# A helical minibinder on a C1q domain

The surface we are looking at is a stretch of beta strands bordered by loops, where charged and polar side chains lie among hydrophobic ones. It belongs to our target, a C1q domain-containing protein from Flavobacteriaceae.

Here is the target: MAVFYTANAQEIRVIDNKGTIQTIRNNQVTVDATAPTNPIEGDVWYDTNTTPIIVKIWVESSSDWEPIPGNLSKTIILNRNGGSLPNATNTFFDLPLTAANLVTNNPGLYSVTGTSEITIIETGNYLISGELSATNMPAGDTKYILGVFVNGIRVGYLSRGFASLPARDYWGTTGTLMYQLNANDIVKIRYVLNAGSTLNSNFSNIGITKI

And here is the starting binder, 69 residues long: GDDDDMEELLEQYAELLKAARAAGGKKLVKKIRALLRKAKSMSPKERKRALNKRYEDFQDELQQIQQQQ

A model of the two together, with the target as the first chain:
């Protein structure tokens, strides 16, 4: 019994051992911002409408494009080099980070919904990190705080203390907090600097990863 | 200046005391008043540092009282 295939098509034609021609559709891989039409089970779509690109597979039973697990990191990062750090005595300000400062995201887990504001999509345990730094921290004692707020409530401190510099100089702090977050929780990372005048930001950074 | 910073800090503490009294936090009111009393005997620099150090600690305690019904 001879079997032949028509190569280079979306379909393969085969002759089975009874001489019957069978048509078998090949799975397609599409890279596009628009969902492919007429998908079959197992088709793959690299959805370029998102950053980062989400890889999806067509699941016939749900008639939907499902994200492929493990193809996406569980991490969001916002980072900014430079800018200004306004401050006032014992007053919290937002880290100056917006969606324009995204380095990486998983849109199934995080949405940037404002300045220093990330809405959590999935309940779970998270590692939250941040960086606050300036190029012109004053000499002497300057109080600083880098705090975590969930739904407007201060729930923890990434870092806090006093900078005690002999002269005006570069300064920075980093810290982490592991915390349980629920779906739709709004996380903000905010700072206090009792510096007496607006500082020049060095780096500002927010990182969140689901454990 | 420094005098303006201390005046602003003392106003912040006055508001904190007002909120603590309104929340029924008698122990918290006593803690804040004790620190303010102790701070009167400190140098201006030490007073500013001591009050700044504890401000968020007292806010966190107040928040806990307000959240507990």
């Amino acid at each position: 019994m001879a079997v032949f295939y028509t190569a280079n098509a979306q379909e393969i034609r085969v002759i089975d051992n009874k001489g019957t021609i069978q048509t078998i559709r090949n799975n397609q891989v599409t890279v596009d911002a628009t969902a492919p039409t007429n998908p079959i089970e197992g088709d793959v779509w690299y959805d370029t409408n998102t950053t980062p690109i989400i890889v999806k597979i067509w699941v016939e039973s749900s008639s939907d494009w499902e994200p492929i697990p493990g193809n996406l990191s569980k991490t969001i990062i916002l980072n900014r080099n430079g800018g200004s750090l306004p401050n006032a005595t014992n007053t919290f300000f937002d880290l100056p980070l917006t969606a324009a400062n995204l380095v990486t995201n998983n849109p199934g887990l995080y949405s940037v919904t404002g300045t220093s504001e990330i809405t959590i999509i999935e309940t779970g345990n998270y590692l939250i990190s941040g960086e606050l730094s300036a190029t012109n921290m004053p000499a002497g004692d300057t109080k600083y705080i880098l705090g975590v707020f969930v739904n407007g409530i201060r729930v923890g401190y990434l870092s806090r203390g006093f900078a005690s510099l002999p002269a005006r100089d570069y300064w920075g702090t980093t810290g982490t907090l592991m915390y349980q977050l629920n779906a739709n929780d709004i996380v903000k990372i905010r700072y206090v600097l009792n510096a007496g005048s607006t500082l020049n930001s060095n780096f500002s950074n927010i990182g969140i990863t689901k454990i | 200046g420094d005098d303006d910073d201390m005046e602003e800090l003392l106003e912040q503490y006055a508001e904190l005391l007002k909120a603590a009294r309104a929340a029924g936090g008698k122990k918290l009111v006593k803690k804040i008043r004790a620190l303010l009393r102790k701070a009167k005997s400190m140098s201006p620099k030490e007073r500013k540092r001591a009050l700044n150090k504890r401000y968020e600690d007292f806010q966190d305690e107040l928040q806990q009282i307000q959240q507990q019904q």

The binder's helix 3 crosses the strands, meeting the target's Lys143, Arg154, Arg160 and Phe162, while helix 1 reaches the target loop carrying Thr89 and Asn90. Every structure and change in binding here is predicted, not measured. Each trial mutates the best binder so far, which we call the parent.

## The Asn90 loop and the neighboring strands

We begin by modeling Tyr55Ser, and it appears to impair binding severely. The tyrosine rests against the target's Asn90; with serine, the binder cannot be placed reliably. Presumably serine is too small to replace the ring.

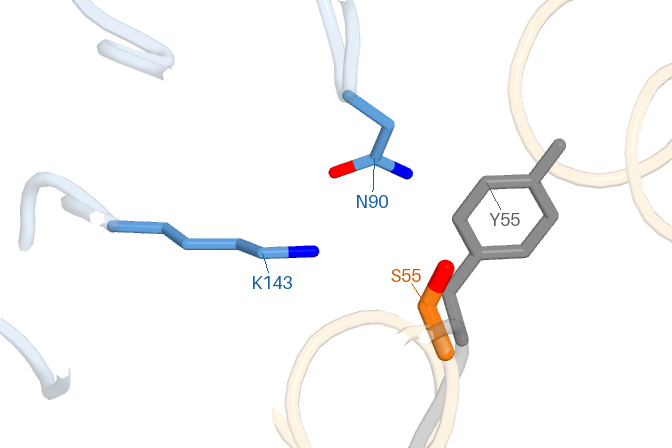
Tyr55Ser overlaid on the parent's pose, with the old side chain gray, the new one orange, and target residues Asn90 and Lys143 blue. Dashes in these pictures mark polar contacts in a single prediction; the text follows the consensus of the predictions, so the two can differ.

Between the parent and Gln12His + Arg49Tyr + Gln63His, the better predicted binder is the parent, by far. Its glutamines hydrogen-bond to target backbone, and its arginine pairs with the target's Asp141, a salt bridge tyrosine cannot make. The variant has no dependable pose, and we cannot apportion blame.

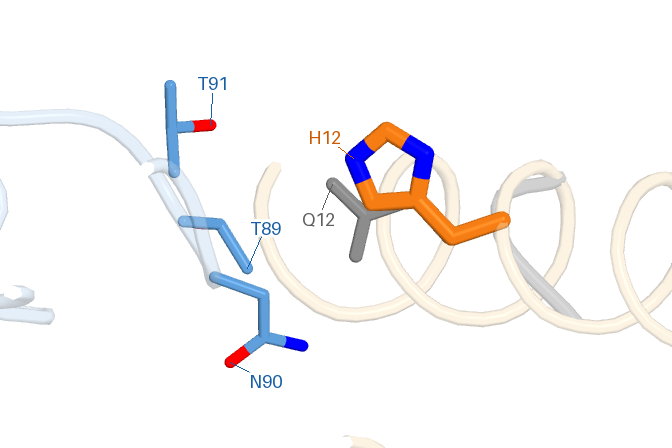
Gln12His overlaid on the parent's pose, beside target Thr89, Asn90 and Thr91.

The computed outcome of Asn52Gln + Asp60Tyr + Gln67Tyr is a large loss of binding. In the parent, Asn52 hydrogen-bonds to the target's Asn90 and Asn194, Asp60 pairs with its Arg154, and Gln67 grazes its Ile153. Larger side chains may disrupt the polar contacts, but the variant's placement is uncertain.

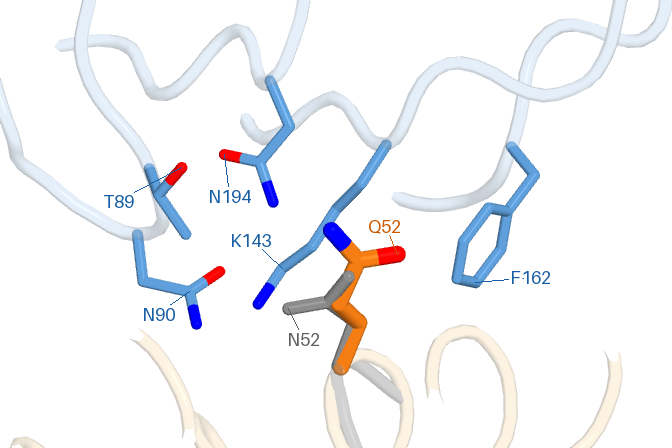
Asn52Gln overlaid on the parent's pose, near target Asn90, Lys143 and Asn194.

According to the prediction, Asp60Tyr alone binds far worse than the parent. Aspartate offers a salt bridge to the target's Arg154 and a hydrogen bond to its Tyr157. With tyrosine no convincing complex emerges, suggesting that this spot needs a compact negative charge.

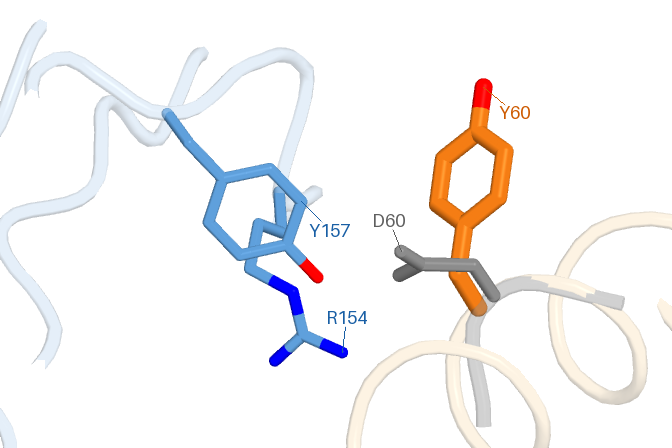
Asp60Tyr overlaid on the parent's pose, beside target Arg154 and Tyr157.

Next we model Asn52Asp + Lys53Phe + Glu56Asp, which appears to weaken binding. Phe53 keeps the lysine's contact with target Phe162, and Asp56 adds a salt bridge to target Arg154. But binder residue 52 loses its hydrogen bond to target Asn90, as Gln59 does to Arg154, and those losses may outweigh the gain.

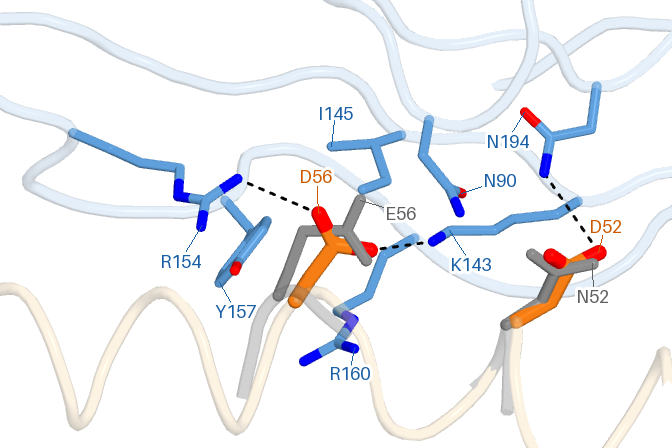
Glu56Asp and Asn52Asp among target Asn90, Lys143, Arg154 and Asn194.

Of the parent and Gly1Ser + Leu9Ile + Gln67Met, the variant is expected to bind better, and it becomes our parent. Residue 1 makes no lasting contact either way, and Ile9, like the leucine, only brushes the target loop. Met67 settles against target Ile153, which glutamine hardly reaches. That hydrophobic pairing is a plausible cause, though it is not tested alone.

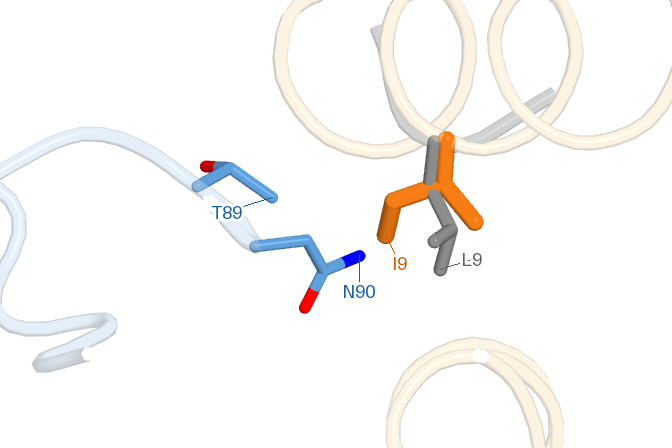
Leu9Ile beside target Thr89 and Asn90.

## The middle of helix 3

The predicted result of Asp57Trp is a steep drop in binding. Aspartate forms a salt bridge with the target's Arg160, whereas the tryptophan variant finds no reliable position. Trading charge for bulk probably removes an anchor.

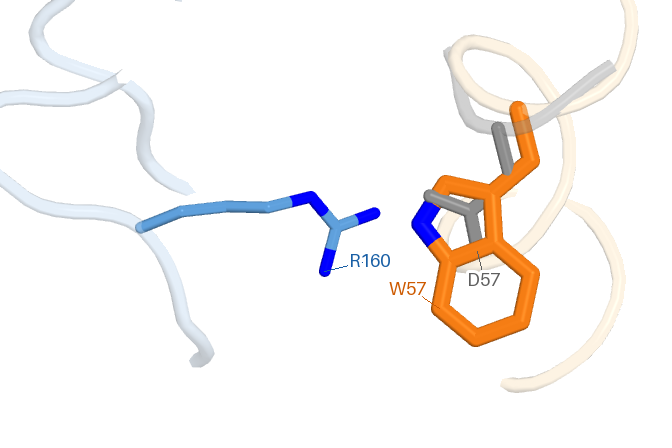
Asp57Trp beside target Arg160.

Arg49Met + Tyr55Lys + Gln59Asn is predicted to bind far worse than the parent. It gives up the charge facing target Asp141 and the ring against target Asn90, and shortens a hydrogen-bond partner of target Arg154. Without a trustworthy pose, any of these could matter.

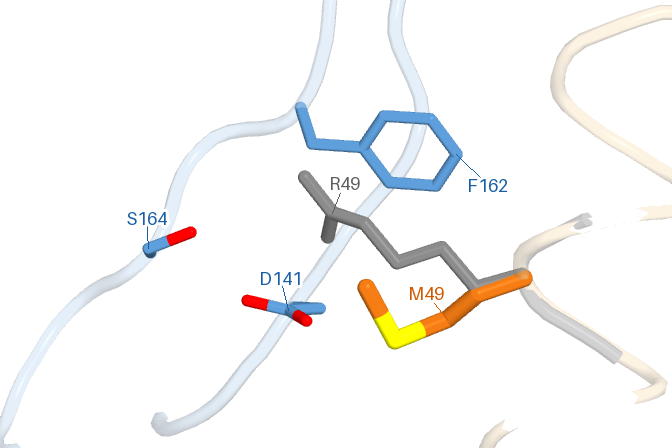
Arg49Met overlaid on the parent's pose, near target Asp141, Phe162 and Ser164.

Now we model Glu56His, and binding appears essentially unaffected. Glutamate's salt bridge to target Lys143 becomes a hydrogen bond. The histidine also bonds to the backbone of target Asn90 and nestles against the target's Phe92, Ile145 and Val192. New contacts seem to offset the lost charge, and we keep the parent.

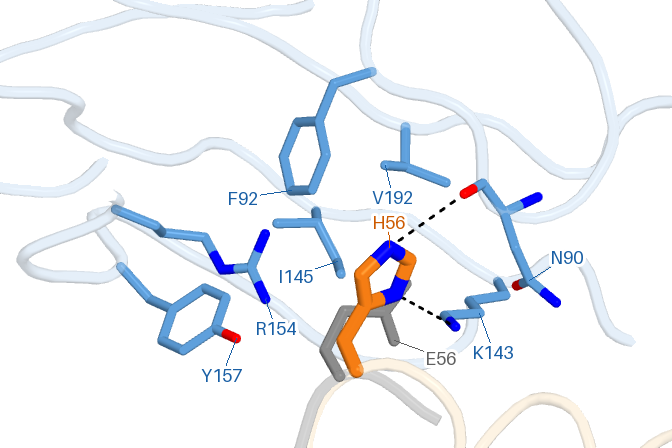
Glu56His among target Asn90, Phe92, Lys143, Ile145 and Val192.

Comparing the parent with Gln12Asn + Gln59His + Met67His, the prediction strongly favors the parent. Asparagine may be too short for Gln12's hydrogen bonds to the target loop, while the histidines replace partners of target Arg154 and Ile153. How the variant sits is unresolved.

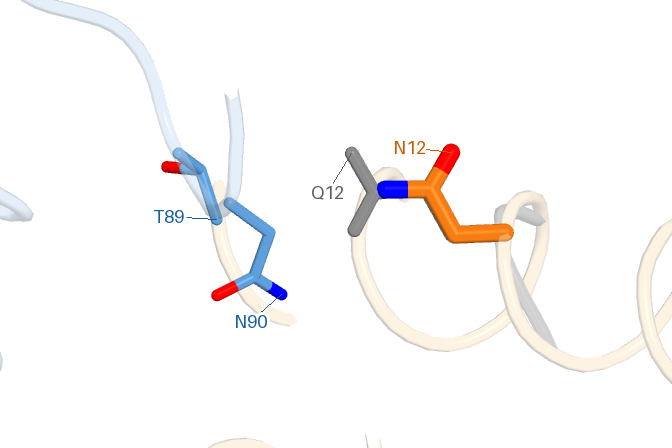
Gln12Asn overlaid on the parent's pose, beside target Thr89 and Asn90.

The modeled outcome of Tyr55Leu is a large loss of binding. Like serine, leucine leaves the complex poorly defined. Hydrophobic bulk alone seems insufficient, so the flat amide of target Asn90 may prefer tyrosine's ring.

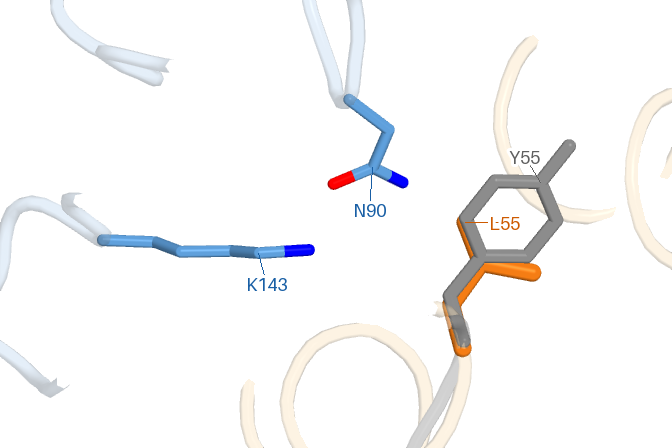
Tyr55Leu overlaid on the parent's pose, beside target Asn90 and Lys143.

By prediction, Arg49Leu + Glu56Leu + Asp60Trp binds much more weakly than the parent. Hydrophobic residues replace the salt-bridge partners of the target's Asp141, Lys143 and Arg154, and no clear binding mode remains. Leaving those charges unpaired is probably costly.

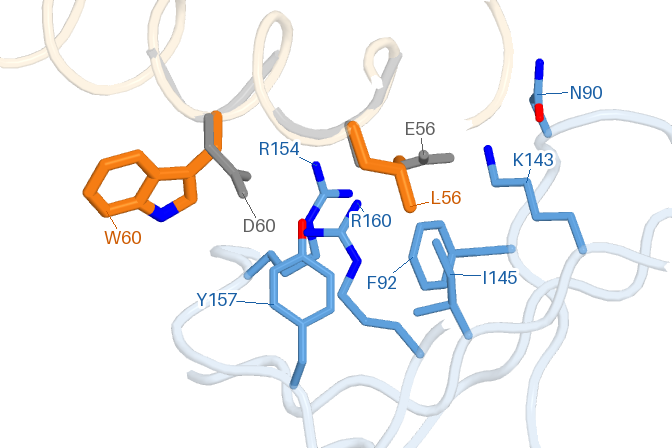
Glu56Leu and Asp60Trp overlaid on the parent's pose, near target Lys143, Arg154 and Tyr157.

When we model Glu56Thr + Asp57Phe + Gln59His, binding appears to suffer badly. The parent's residues engage the target's Lys143, Arg160 and Arg154, respectively. The variant cannot be positioned with confidence, but removing acids opposite such a positive surface is a likely reason.

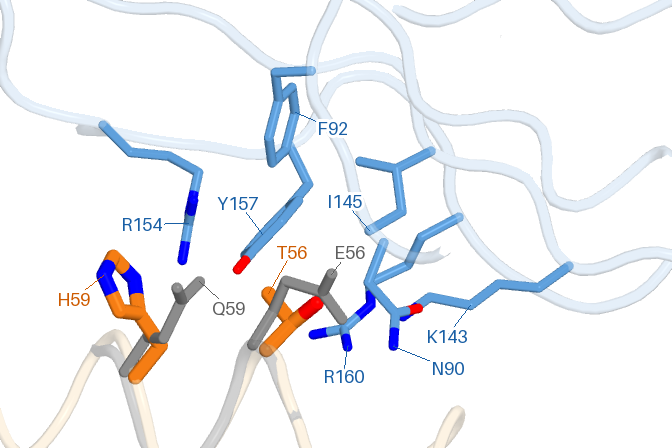
Glu56Thr and Gln59His overlaid on the parent's pose, near target Lys143, Ile145 and Arg154.

## Around the target's Thr89 and Arg154

Between the parent and Asp5Glu, the better predicted binder is the variant, which we carry forward. Aspartate scarcely reaches target Thr89; glutamate, one methylene longer, lies against it, so reach may explain the gain. Elsewhere, Asn52 regains packing against target Lys143, while Gln63 loses its hydrogen bond to the backbone of target Arg154.

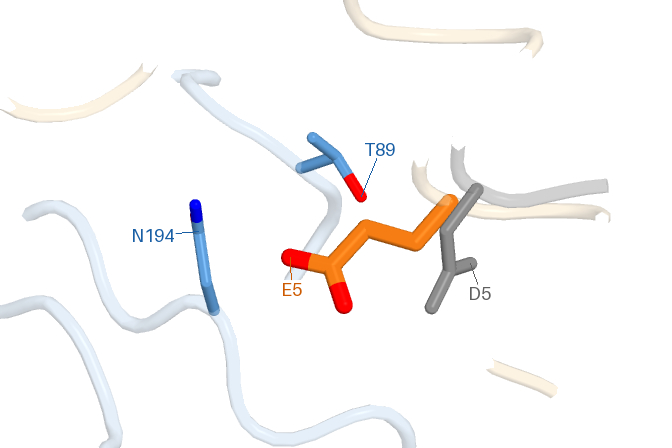
Asp5Glu near target Thr89 and Asn194.

The computed outcome of Glu8Thr + Glu56His + Gln59Asp is a gain in binding, giving us a new parent. Thr8 surrenders glutamate's hydrogen bond to target Thr89, His56 again meets the target's hydrophobic patch around Phe92, and Asp59 turns a hydrogen bond with target Arg154 into a salt bridge. Gln63's backbone bond also returns. Since His56 alone is neutral in an earlier parent, Asp59 is a tempting explanation, but the mutations may work together.

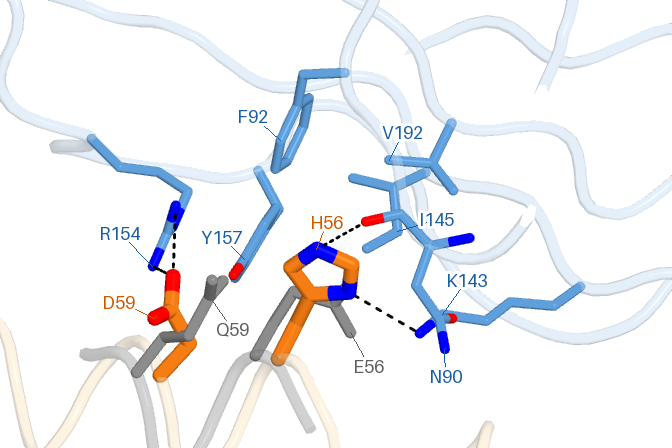
Glu56His and Gln59Asp among target Asn90, Phe92, Ile145, Arg154 and Val192.

According to the prediction, Glu5Arg + Asp57Tyr + Gln63Asn binds far worse than this parent. Arg5 loses glutamate's hold on target Thr89, Tyr57 leans on target Arg160 without a salt bridge, and Asn63 no longer bonds to the backbone of target Arg154. New contacts, including a bridge from the binder's Asp60 to Arg160, apparently fail to compensate.

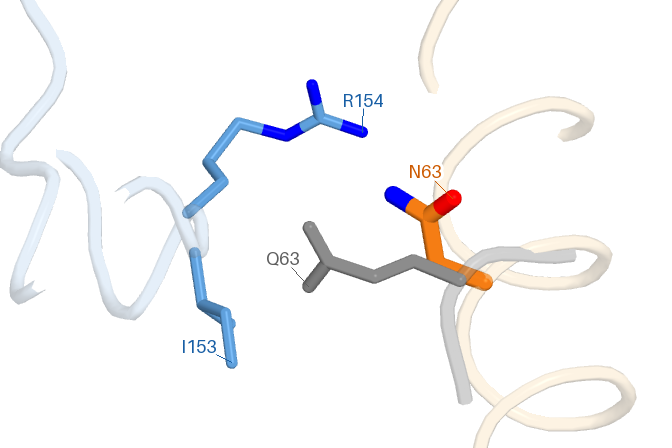
Gln63Asn beside target Ile153 and Arg154.

## The Asp141 and Phe162 patch

Here we model Gln12Leu + Arg49Phe + Lys53Tyr, and it appears to weaken binding greatly. Both new rings contact target Phe162, as the old side chains do, and Tyr53 adds a backbone hydrogen bond with target Arg160. But Gln12's hydrogen bonds to the target loop and Arg49's bridge to target Asp141 vanish, suggesting that packing cannot replace them.

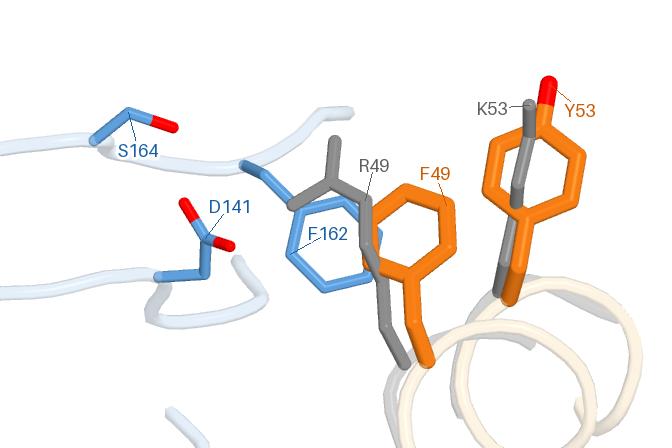
Lys53Tyr and Arg49Phe near target Asp141, Phe162 and Ser164.

Of the parent and Lys45Arg + Arg49Gly + Met67Tyr, the parent is expected to bind better. Residue 45 goes from skimming target Asp141 to no stable contact, and Tyr67 still covers target Ile153. The likeliest cost is Gly49, which loses the Asp141 salt bridge and most contact with target Phe162, and may also loosen the helix.

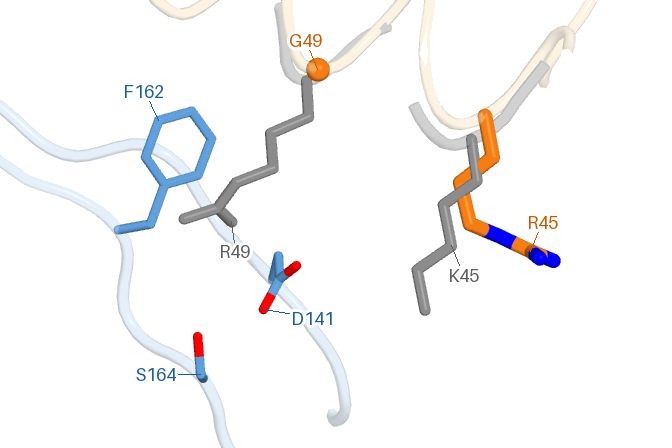
Arg49Gly and Lys45Arg near target Asp141, Phe162 and Ser164.

## The whole interface

Our best design carries Gly1Ser + Asp5Glu + Glu8Thr + Leu9Ile + Glu56His + Gln59Asp + Gln67Met. It is predicted to bind far better than the start, with a confidently modeled interface.

Here is its sequence: SDDDEMETILEQYAELLKAARAAGGKKLVKKIRALLRKAKSMSPKERKRALNKRYHDFDDELQQIQMQQ

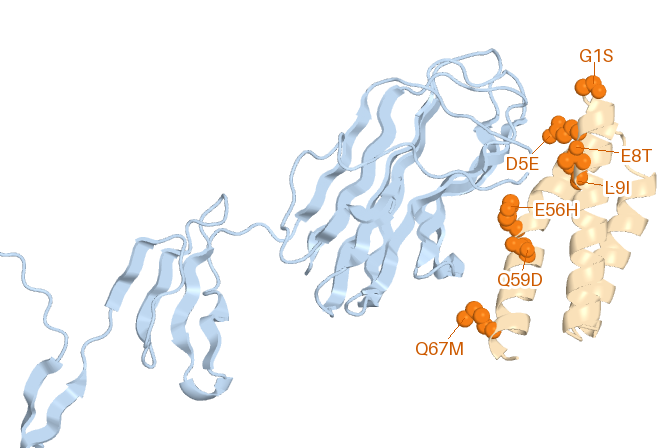
The final complex, with the target pale blue, the binder pale orange, and side chains that differ from the start as orange spheres.

So what does this target want? The predictions favor acids facing its arginines: binder Asp57 opposite target Arg160, and Asp60, probably helped by Asp59, opposite target Arg154. They favor Tyr55 against target Asn90 and glutamate's reach at binder position 5, while position 56 accepts glutamate or histidine.

Less directly, the combined mutations support keeping the binder's Gln12, Asn52 and Gln63 for hydrogen bonds, Arg49 for target Asp141, and methionine at 67 for target Ile153. What the predictions warn against is removing the ring at 55, or exchanging the binder's salt bridges for bulky uncharged side chains, above all at 57 and 60.